Biochemist: The target is a CARD domain-containing protein from Ovalentaria.

Target sequence: DIAVIFPSGQKHFVDAHEAELIQRVSNIEPILDELKGKIIQQEAYDKIRAQQTPQEKMRALYNGPLKAGDAAKEAFYQSLKKHEPMLIEDLS

Starting minibinder: SQLEQQEKFAEFYAEAAREHVRELEEEPSEETADDIAGLIDYLSEEAREVKSPRARRKLRSAVRLLKKALREYRAAN

Co-folded model of the target and the binder:
């Protein structure tokens, strides 16, 4: 598929950079805290928090909550911009 | 309340399920099918854990819709 960011059915920034985000995001906990009660309910939050490494936490996000589509991905992206601004700037 | 949050959570994901099904039907792709498979797993687990019967029914209905769409896609591809 050819992805154009932001129209329905198109590749979002967080999907376009999935591998690098999984590899480079280390401080995932504040991001999870912001997403709780929005796109992640308590049970999913607990399971993600329990993963052993930031990489495993990130993979759990991509394999679950982010499958909900662009609204979930946009919430995650805005939280990434807040908590990992230099990483997001570098990838933009 | 917890039950209200679960019901809003379920409604959010029921809408997401309908959007994914529409996307798969309008522009079939393995990428969308993989997203649907992941969503099935996630929502099935969440349906087992919510306490609200209304939320649980809505999540299970969403899972059935996603599974139907995935089966139809795989039968055609």
């Amino acid at each position: 598929d050819i992805a154009v960011i932001f129209p329905s059915g198109q590749k979002h920034f967080v999907d376009a950079h999935e591998a690098e985000l999984i590899q480079r995001v280390s401080n995932i906990e504040p991001i999870l805290d912001e997403l709780k009660g929005k796109i992640i309910q308590q049970e999913a939050y607990d399971k993600i928090r329990a993963q052993q490494t930031p990489q495993e936490k990130m993979r759990a996000l991509y394999n679950g909550p982010l499958k909900a589509g662009d609204a979930a991905k946009e919430a995650f992206y805005q939280s990434l911009k807040k908590h990992e601004p230099m990483l997001i700037e570098d990838l933009s | 309340s917890q039950l209200e949050q679960q019901e809003k959570f379920a409604e959010f994901y029921a809408e997401a399920a309908r959007e994914h099904v529409r996307e798969l039907e309008e522009e079939p792709s393995e990428e969308t099918a993989d997203d649907i498979a992941g969503l099935i797993d996630y929502l099935s687990e969440e349906a087992r854990e919510v306490k609200s019967p209304r939320a649980r029914r809505k999540l299970r209905s969403a899972v059935r819709l996603l599974k139907k769409a995935l089966r139809e896609y795989r039968a055609a591809n």

Structural biologist: The structures and effects on binding discussed here are predictions, presumably sensible estimates, and none has been measured.

Biochemist: What does His20 to Tyr do in the binder's first helix?

Structural biologist: It is predicted to weaken binding. His20 hydrogen-bonds to the backbone of target Lys67 and rests against Ala68, whereas the tyrosine variant cannot be placed reliably on the target. Perhaps the longer side chain overshoots that backbone. The starting design remains the parent sequence.

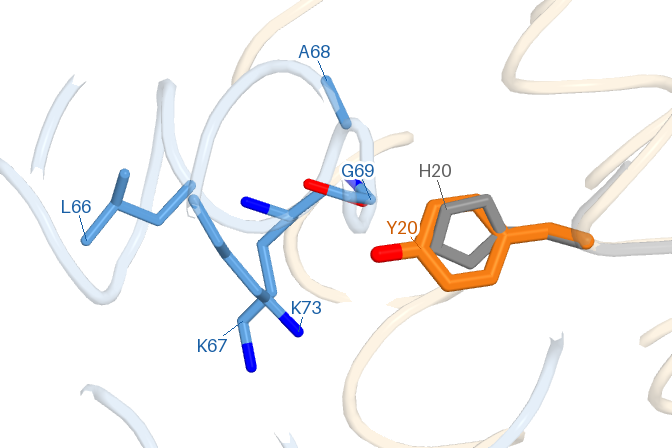
His20 to Tyr, overlaid on the earlier design's pose, with the old side chain gray, the new one orange and target residues, including Lys67 and Ala68, blue. Dashes in these pictures mark polar contacts in a single prediction; only those that persist from model to model count as bonds in the text.

Biochemist: What about Phe9 to Val in the first helix, together with Glu49 to Leu in the second?

Structural biologist: The pair is expected to enhance affinity greatly, and both enter the parent sequence. Phe9 touches only target Gln41, while the smaller valine also nestles against Gly37, Lys38 and Ile39. Leu49 gives up a salt bridge to target Lys47 but keeps contact with Glu43, without glutamate's like charge. Binder Gln6 and Val50 also reach Gln41. A closer fit and less repulsion could both contribute, and their shares can't be separated.

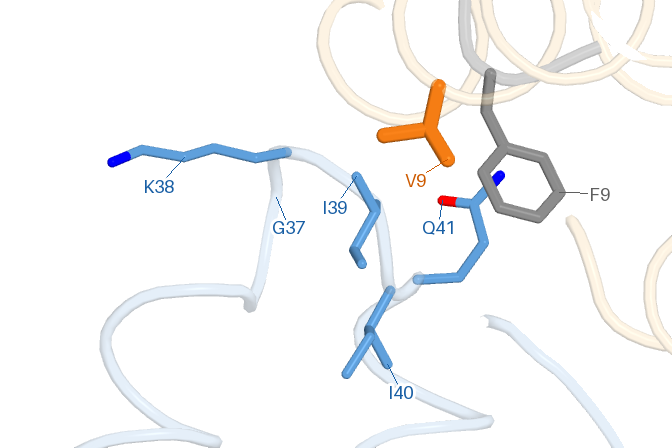
Phe9 to Val, beside the target stretch from Gly37 to Gln41.

Biochemist: And Tyr13 to Phe, in the binder's first helix?

Structural biologist: Predicted affinity is essentially unchanged, so tyrosine stays. Its hydrogen bonds to the backbone of target Ile39 and Pro65 disappear, but phenylalanine lies against both residues and still touches Ala68. The ring seems to matter more than the hydroxyl.

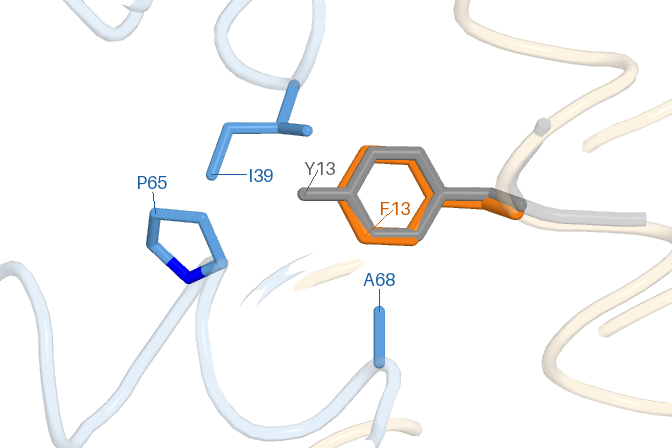
Tyr13 to Phe, with target Ile39, Pro65 and Ala68.

Biochemist: How does Tyr13 to Trp compare?

Structural biologist: That is predicted to diminish binding sharply, and the parent sequence stands. No dependable arrangement of the complex emerges. Since phenylalanine is tolerated, the missing hydroxyl is an unlikely cause. More probably, the space between target Ile39, Pro65 and Ala68 accepts a single ring but not a fused pair.

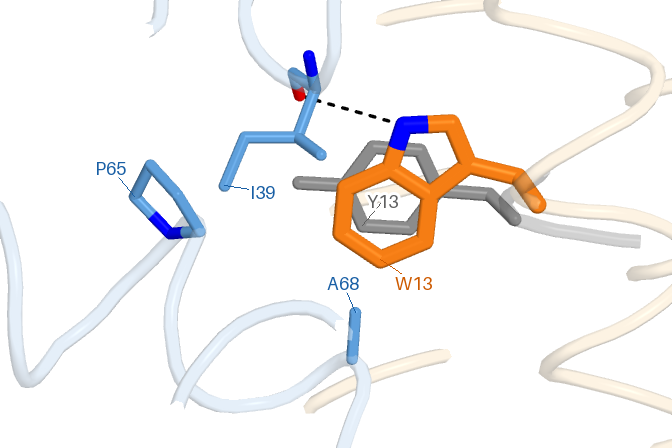
Tyr13 to Trp, with target Ile39, Pro65 and Ala68.

Biochemist: One helical turn along, what happens with Ala16 to Ile?

Structural biologist: It is expected to hurt badly, so alanine is retained. Ala16 sits against target Ala68, and with isoleucine the binder's position becomes uncertain. Contact between two alanines implies a close approach, which a branched side chain could obstruct.

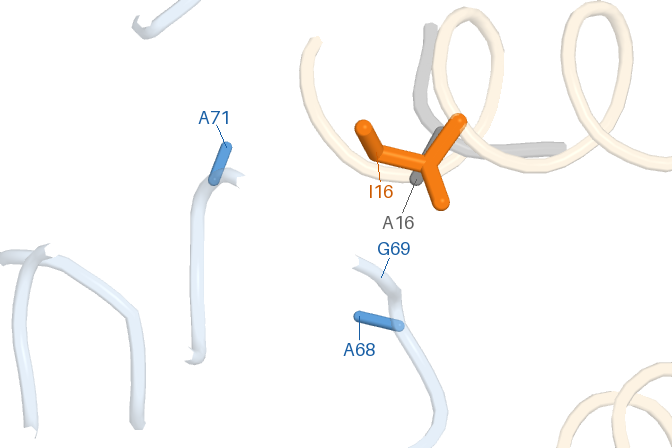
Ala16 to Ile, near target Ala68, Gly69 and Ala71.

Biochemist: In the binder's second helix, what does Glu45 to Gln do?

Structural biologist: It should make little difference to predicted binding, and glutamate stays. The salt bridge to target Lys47 gives way to a glancing contact. That bridge apparently adds little, as is common when water competes for both charges.

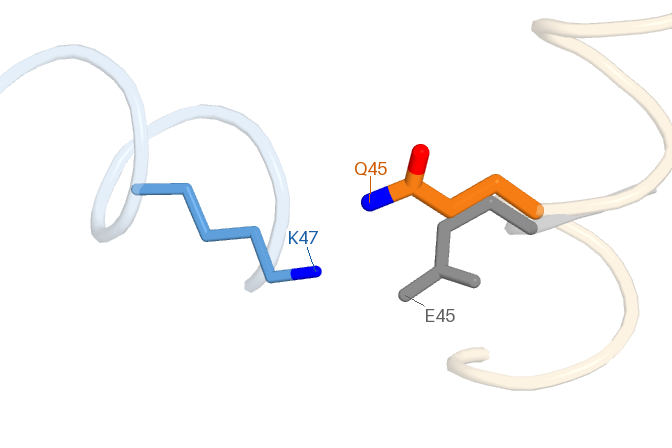
Glu45 to Gln, opposite target Lys47.

Biochemist: What about Phe12 to Ile, in the first helix?

Structural biologist: A large reduction in affinity is expected, and the replacement is dropped. Phe12 spans a nonpolar patch formed by target Ile39, Ala68, Ala71 and Ala72, while the isoleucine variant finds no convincing fit. Being hydrophobic is apparently insufficient here, and the ring's reach and flat face may be needed.

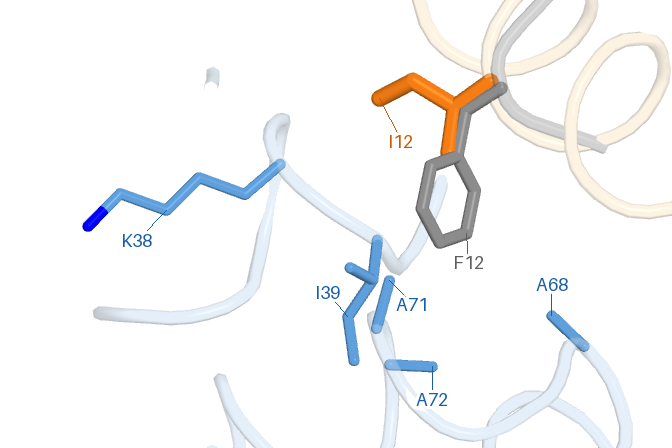
Phe12 to Ile, with target Ile39, Ala68, Ala71 and Ala72.

Biochemist: And Leu39 to Phe, in the binder's second helix?

Structural biologist: This one is predicted to strengthen binding and joins the parent sequence. Both side chains touch target Lys67 and Ala68. Meanwhile, binder Phe12 loses contact with Ala68, and Tyr13 loses its hydrogen bond to the Pro65 backbone. Those changes don't explain the gain, though a broad ring might cover the hydrocarbon part of the lysine better.

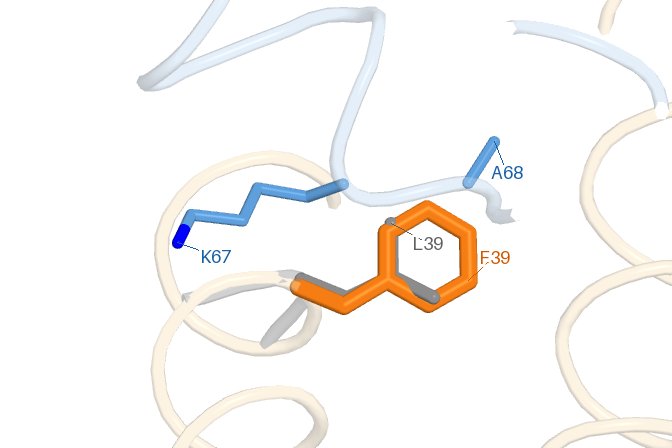
Leu39 to Phe, against target Lys67 and Ala68.

Biochemist: What follows from Val9 to Glu in the binder?

Structural biologist: Binding is predicted to weaken drastically, so valine stays. In the current parent sequence it touches target Gly37, Lys38 and Gln41, but with glutamate no trustworthy complex is predicted. Even with a lysine nearby, pressing a carboxylate against this loop probably costs too much in lost hydration.

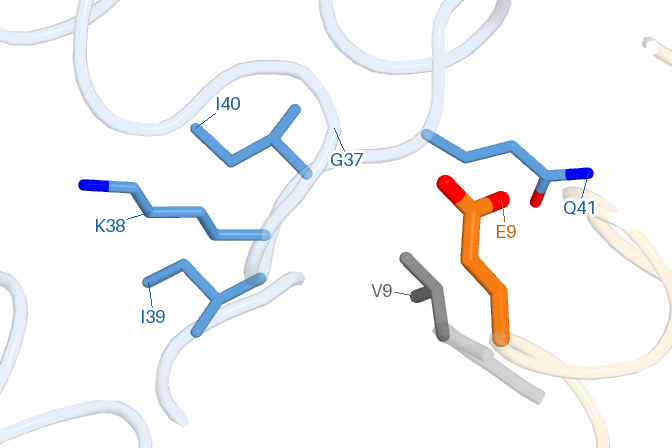
Val9 to Glu, beside the target loop from Gly37 to Gln41.

Biochemist: How does the binder fare with Ala16 to Met?

Structural biologist: That is expected to reduce affinity, and alanine is kept. Methionine retains contact with target Ala68 and reaches Ala71, while binder Gln6 gains a hydrogen bond to Glu43, so the contacts alone don't account for the loss. Taken with isoleucine, it suggests limited room, which a flexible chain copes with better than a branched one.

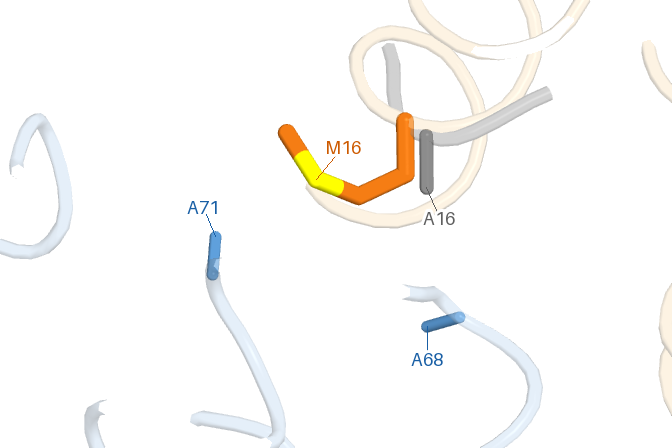
Ala16 to Met, with target Ala68 and Ala71.

Biochemist: What about Val9 to His?

Structural biologist: It is predicted to diminish binding severely and is not adopted. Histidine hydrogen-bonds to the backbone of target Gly37 and still touches Gly37 and Gln41, but loses Lys38. At Gln41, binder Glu46 gains a hydrogen bond while Gln6 loses a backbone one. New polar bonds seem a poor substitute for valine's compact, nonpolar fit.

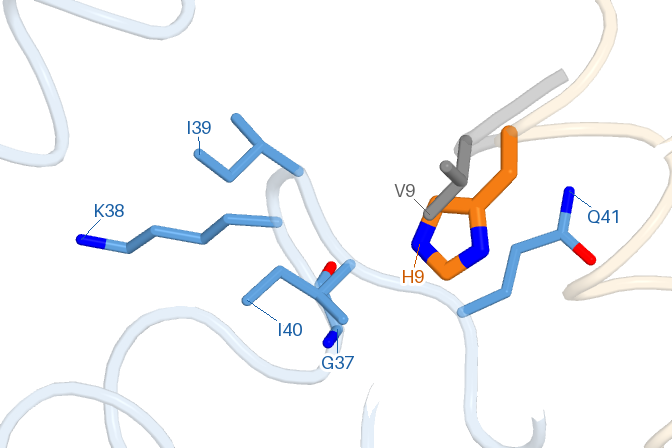
Val9 to His, beside the target loop from Gly37 to Gln41.

Biochemist: Next door in the binder, what does Ala10 to Thr do?

Structural biologist: The replacement is expected to help, and it is carried forward. Alanine only grazes target Gln41, whereas threonine hydrogen-bonds to it. Binder Val9 also gains contact with Ile40, although the backbone hydrogen bond between Gln6 and Gln41 goes. A short hydroxyl-bearing side chain plausibly gives the glutamine a well-placed partner.

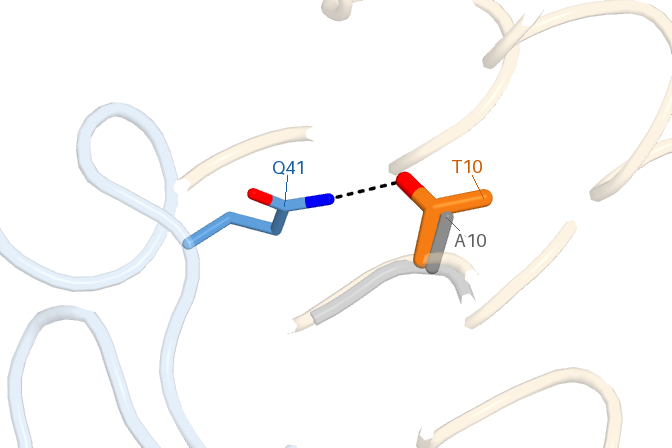
Ala10 to Thr, next to target Gln41.

Biochemist: And Glu27 to Pro, in a binder loop, combined with Leu49 to Trp?

Structural biologist: Together they are predicted to weaken binding, so neither is kept. Glu27 merely brushes target Ser8, and proline makes no lasting contact. Tryptophan adds Gln41 to leucine's contact with Glu43. Binder Gln6 regains its backbone hydrogen bond to Gln41, and Asp35 forms a salt bridge with Lys67. These gains leave the result unexplained. Either a constrained loop or an oversized ring could be responsible.

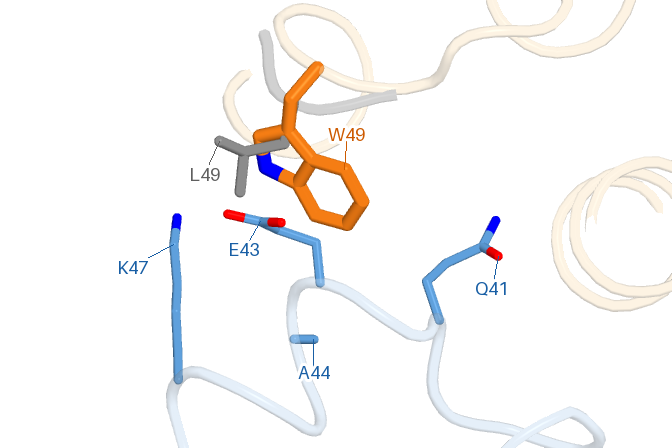
Leu49 to Trp, with target Gln41, Glu43, Ala44 and Lys47.

Biochemist: What happens with Gln5 to Glu, near the start of the binder?

Structural biologist: No appreciable change in affinity is expected, and glutamine stays. Either residue leans on target Gly37. This position probably lies at the rim of the interface, where a charge can remain hydrated.

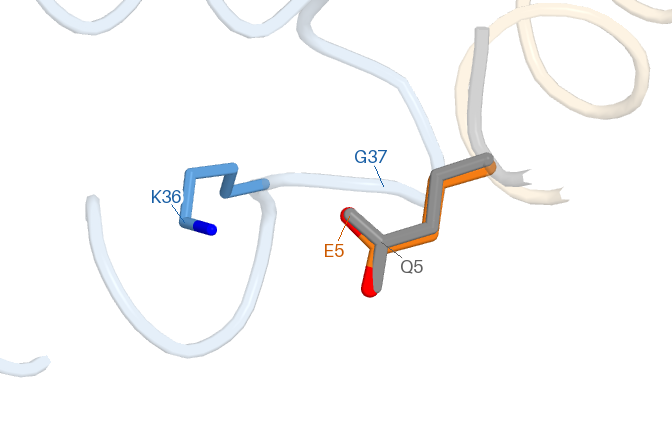
Gln5 to Glu, near target Lys36 and Gly37.

Biochemist: How about Val9 to Asn along with His20 to Lys?

Structural biologist: That variant is expected to hurt binding greatly, and the parent sequence is unchanged. Asparagine keeps target Gly37 and Gln41 but loses Lys38, Ile39 and Ile40. Lysine still touches Ala68 and hydrogen-bonds to the Lys67 backbone, but lacks histidine's bond to the Ala68 backbone. Elsewhere, binder Gln5 bonds to the Gly37 backbone, Tyr13 reaches Gln41, and Glu46 comes close to the like-charged Glu43. The result fits the other polar replacements at position 9, but Lys20 may share the blame.

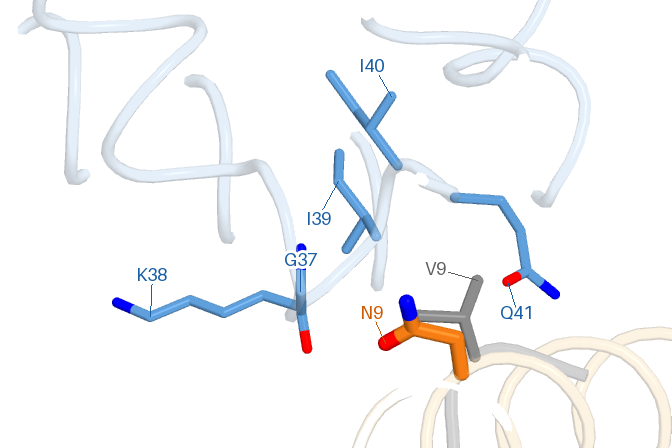
Val9 to Asn, beside the target loop from Gly37 to Gln41.

Biochemist: What does Glu46 to Gln do in the binder's second helix?

Structural biologist: It is predicted to boost binding and becomes part of the parent sequence. Glutamate rests against target Gln41, while glutamine only skims Gln41, Glu43 and Ala44. Binder Tyr13 gains contact with Gln41. With so little direct contact, the benefit may come from removing a negative charge near Glu43.

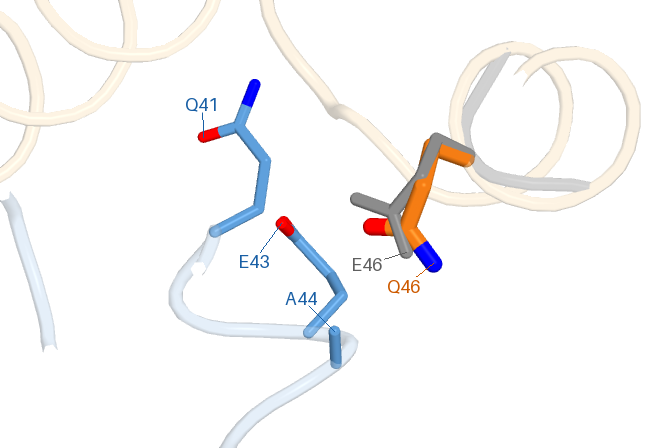
Glu46 to Gln, with target Gln41, Glu43 and Ala44.

Biochemist: And the binder's Glu27 to Val with Glu45 to Asp?

Structural biologist: Predicted binding stays about level, so neither is taken up. Valine loses the faint contact with target Ser8, aspartate preserves the salt bridge to Lys47, and binder His20 no longer rests against Ala68. Both positions seem tolerant, though opposing effects could cancel.

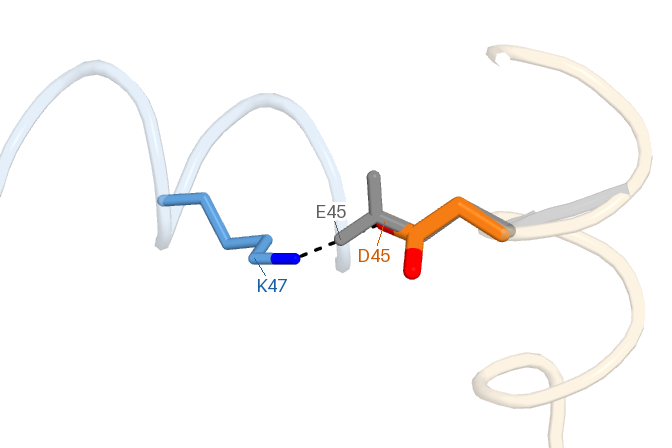
Glu45 to Asp, opposite target Lys47.

Biochemist: What about taking binder Phe39 to Leu, its original residue?

Structural biologist: Affinity is expected to fall, so phenylalanine stays. Leucine touches target Lys67 but not Ala68. Binder Tyr13 loses contact with Gln41, and His20 loses its bond to the Ala68 backbone. Phe12 does recover Ala68, and hydrogen bonds return from Tyr13 to the Pro65 backbone and from Gln6 to Gln41, but these apparently don't compensate. The ring is thus favored in both sequence backgrounds.

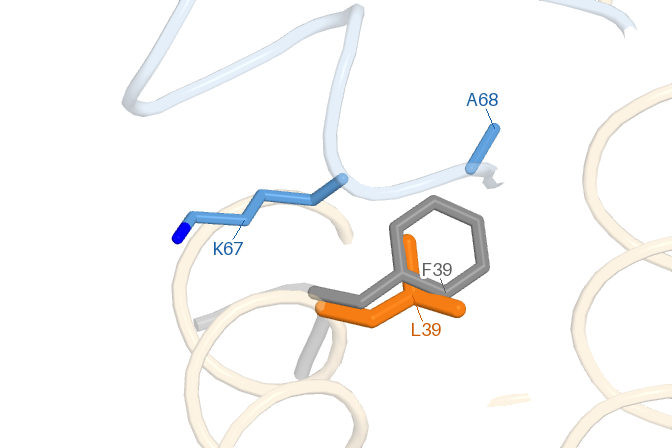
Phe39 to Leu, against target Lys67 and Ala68.

Biochemist: Which design comes out best overall?

Structural biologist: The one combining Phe9 to Val, Ala10 to Thr, Leu39 to Phe, Glu46 to Gln and Glu49 to Leu. It is predicted to bind much more strongly than the starting design, with a confidently modelled interface.

Final sequence: SQLEQQEKVTEFYAEAAREHVRELEEEPSEETADDIAGFIDYLSEQARLVKSPRARRKLRSAVRLLKKALREYRAAN

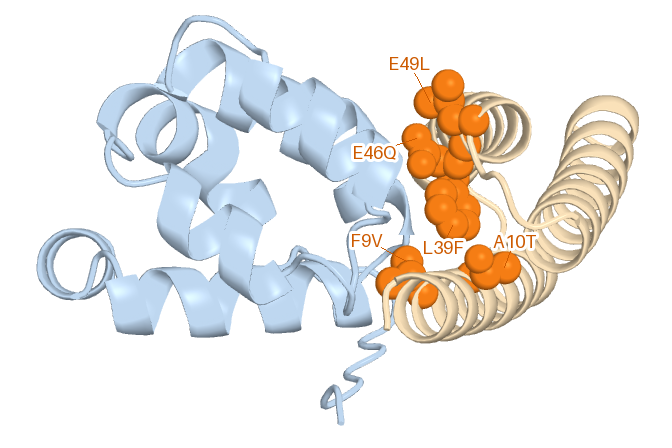
The whole final complex, with the target pale blue, the binder pale orange and side chains that differ from the start as orange spheres.

Biochemist: So what does this target want from a binder?

Structural biologist: The predictions favor a close, largely nonpolar fit along the binder's first helix. Position 9 suits a compact hydrophobic residue, valine, against the target loop from Gly37 to Gln41, with Thr10 hydrogen-bonding to Gln41. Phe12 covers target Ile39, Ala71 and Ala72, and position 13 takes a single aromatic ring, tyrosine or phenylalanine. Facing target Ala68, position 16 is best kept small, and His20 supplies hydrogen bonds to the backbone of Lys67 and Ala68.

On the second helix, they favor Phe39 over target Lys67 and Ala68, and uncharged residues near Glu43: Gln46 and probably Leu49, whose effect is never isolated. Binder Tyr42 lies against Ala44, Gly64 and Pro65, but its importance is untested. Charge seems to matter little at binder positions 5 and 45.

The replacements to avoid, on these predictions, are polar or charged residues at 9, isoleucine at 12, tryptophan at 13, larger side chains at 16 and tyrosine at 20. Extra contacts or hydrogen bonds do not reliably help when a side chain's size or polarity is a poor match for its site.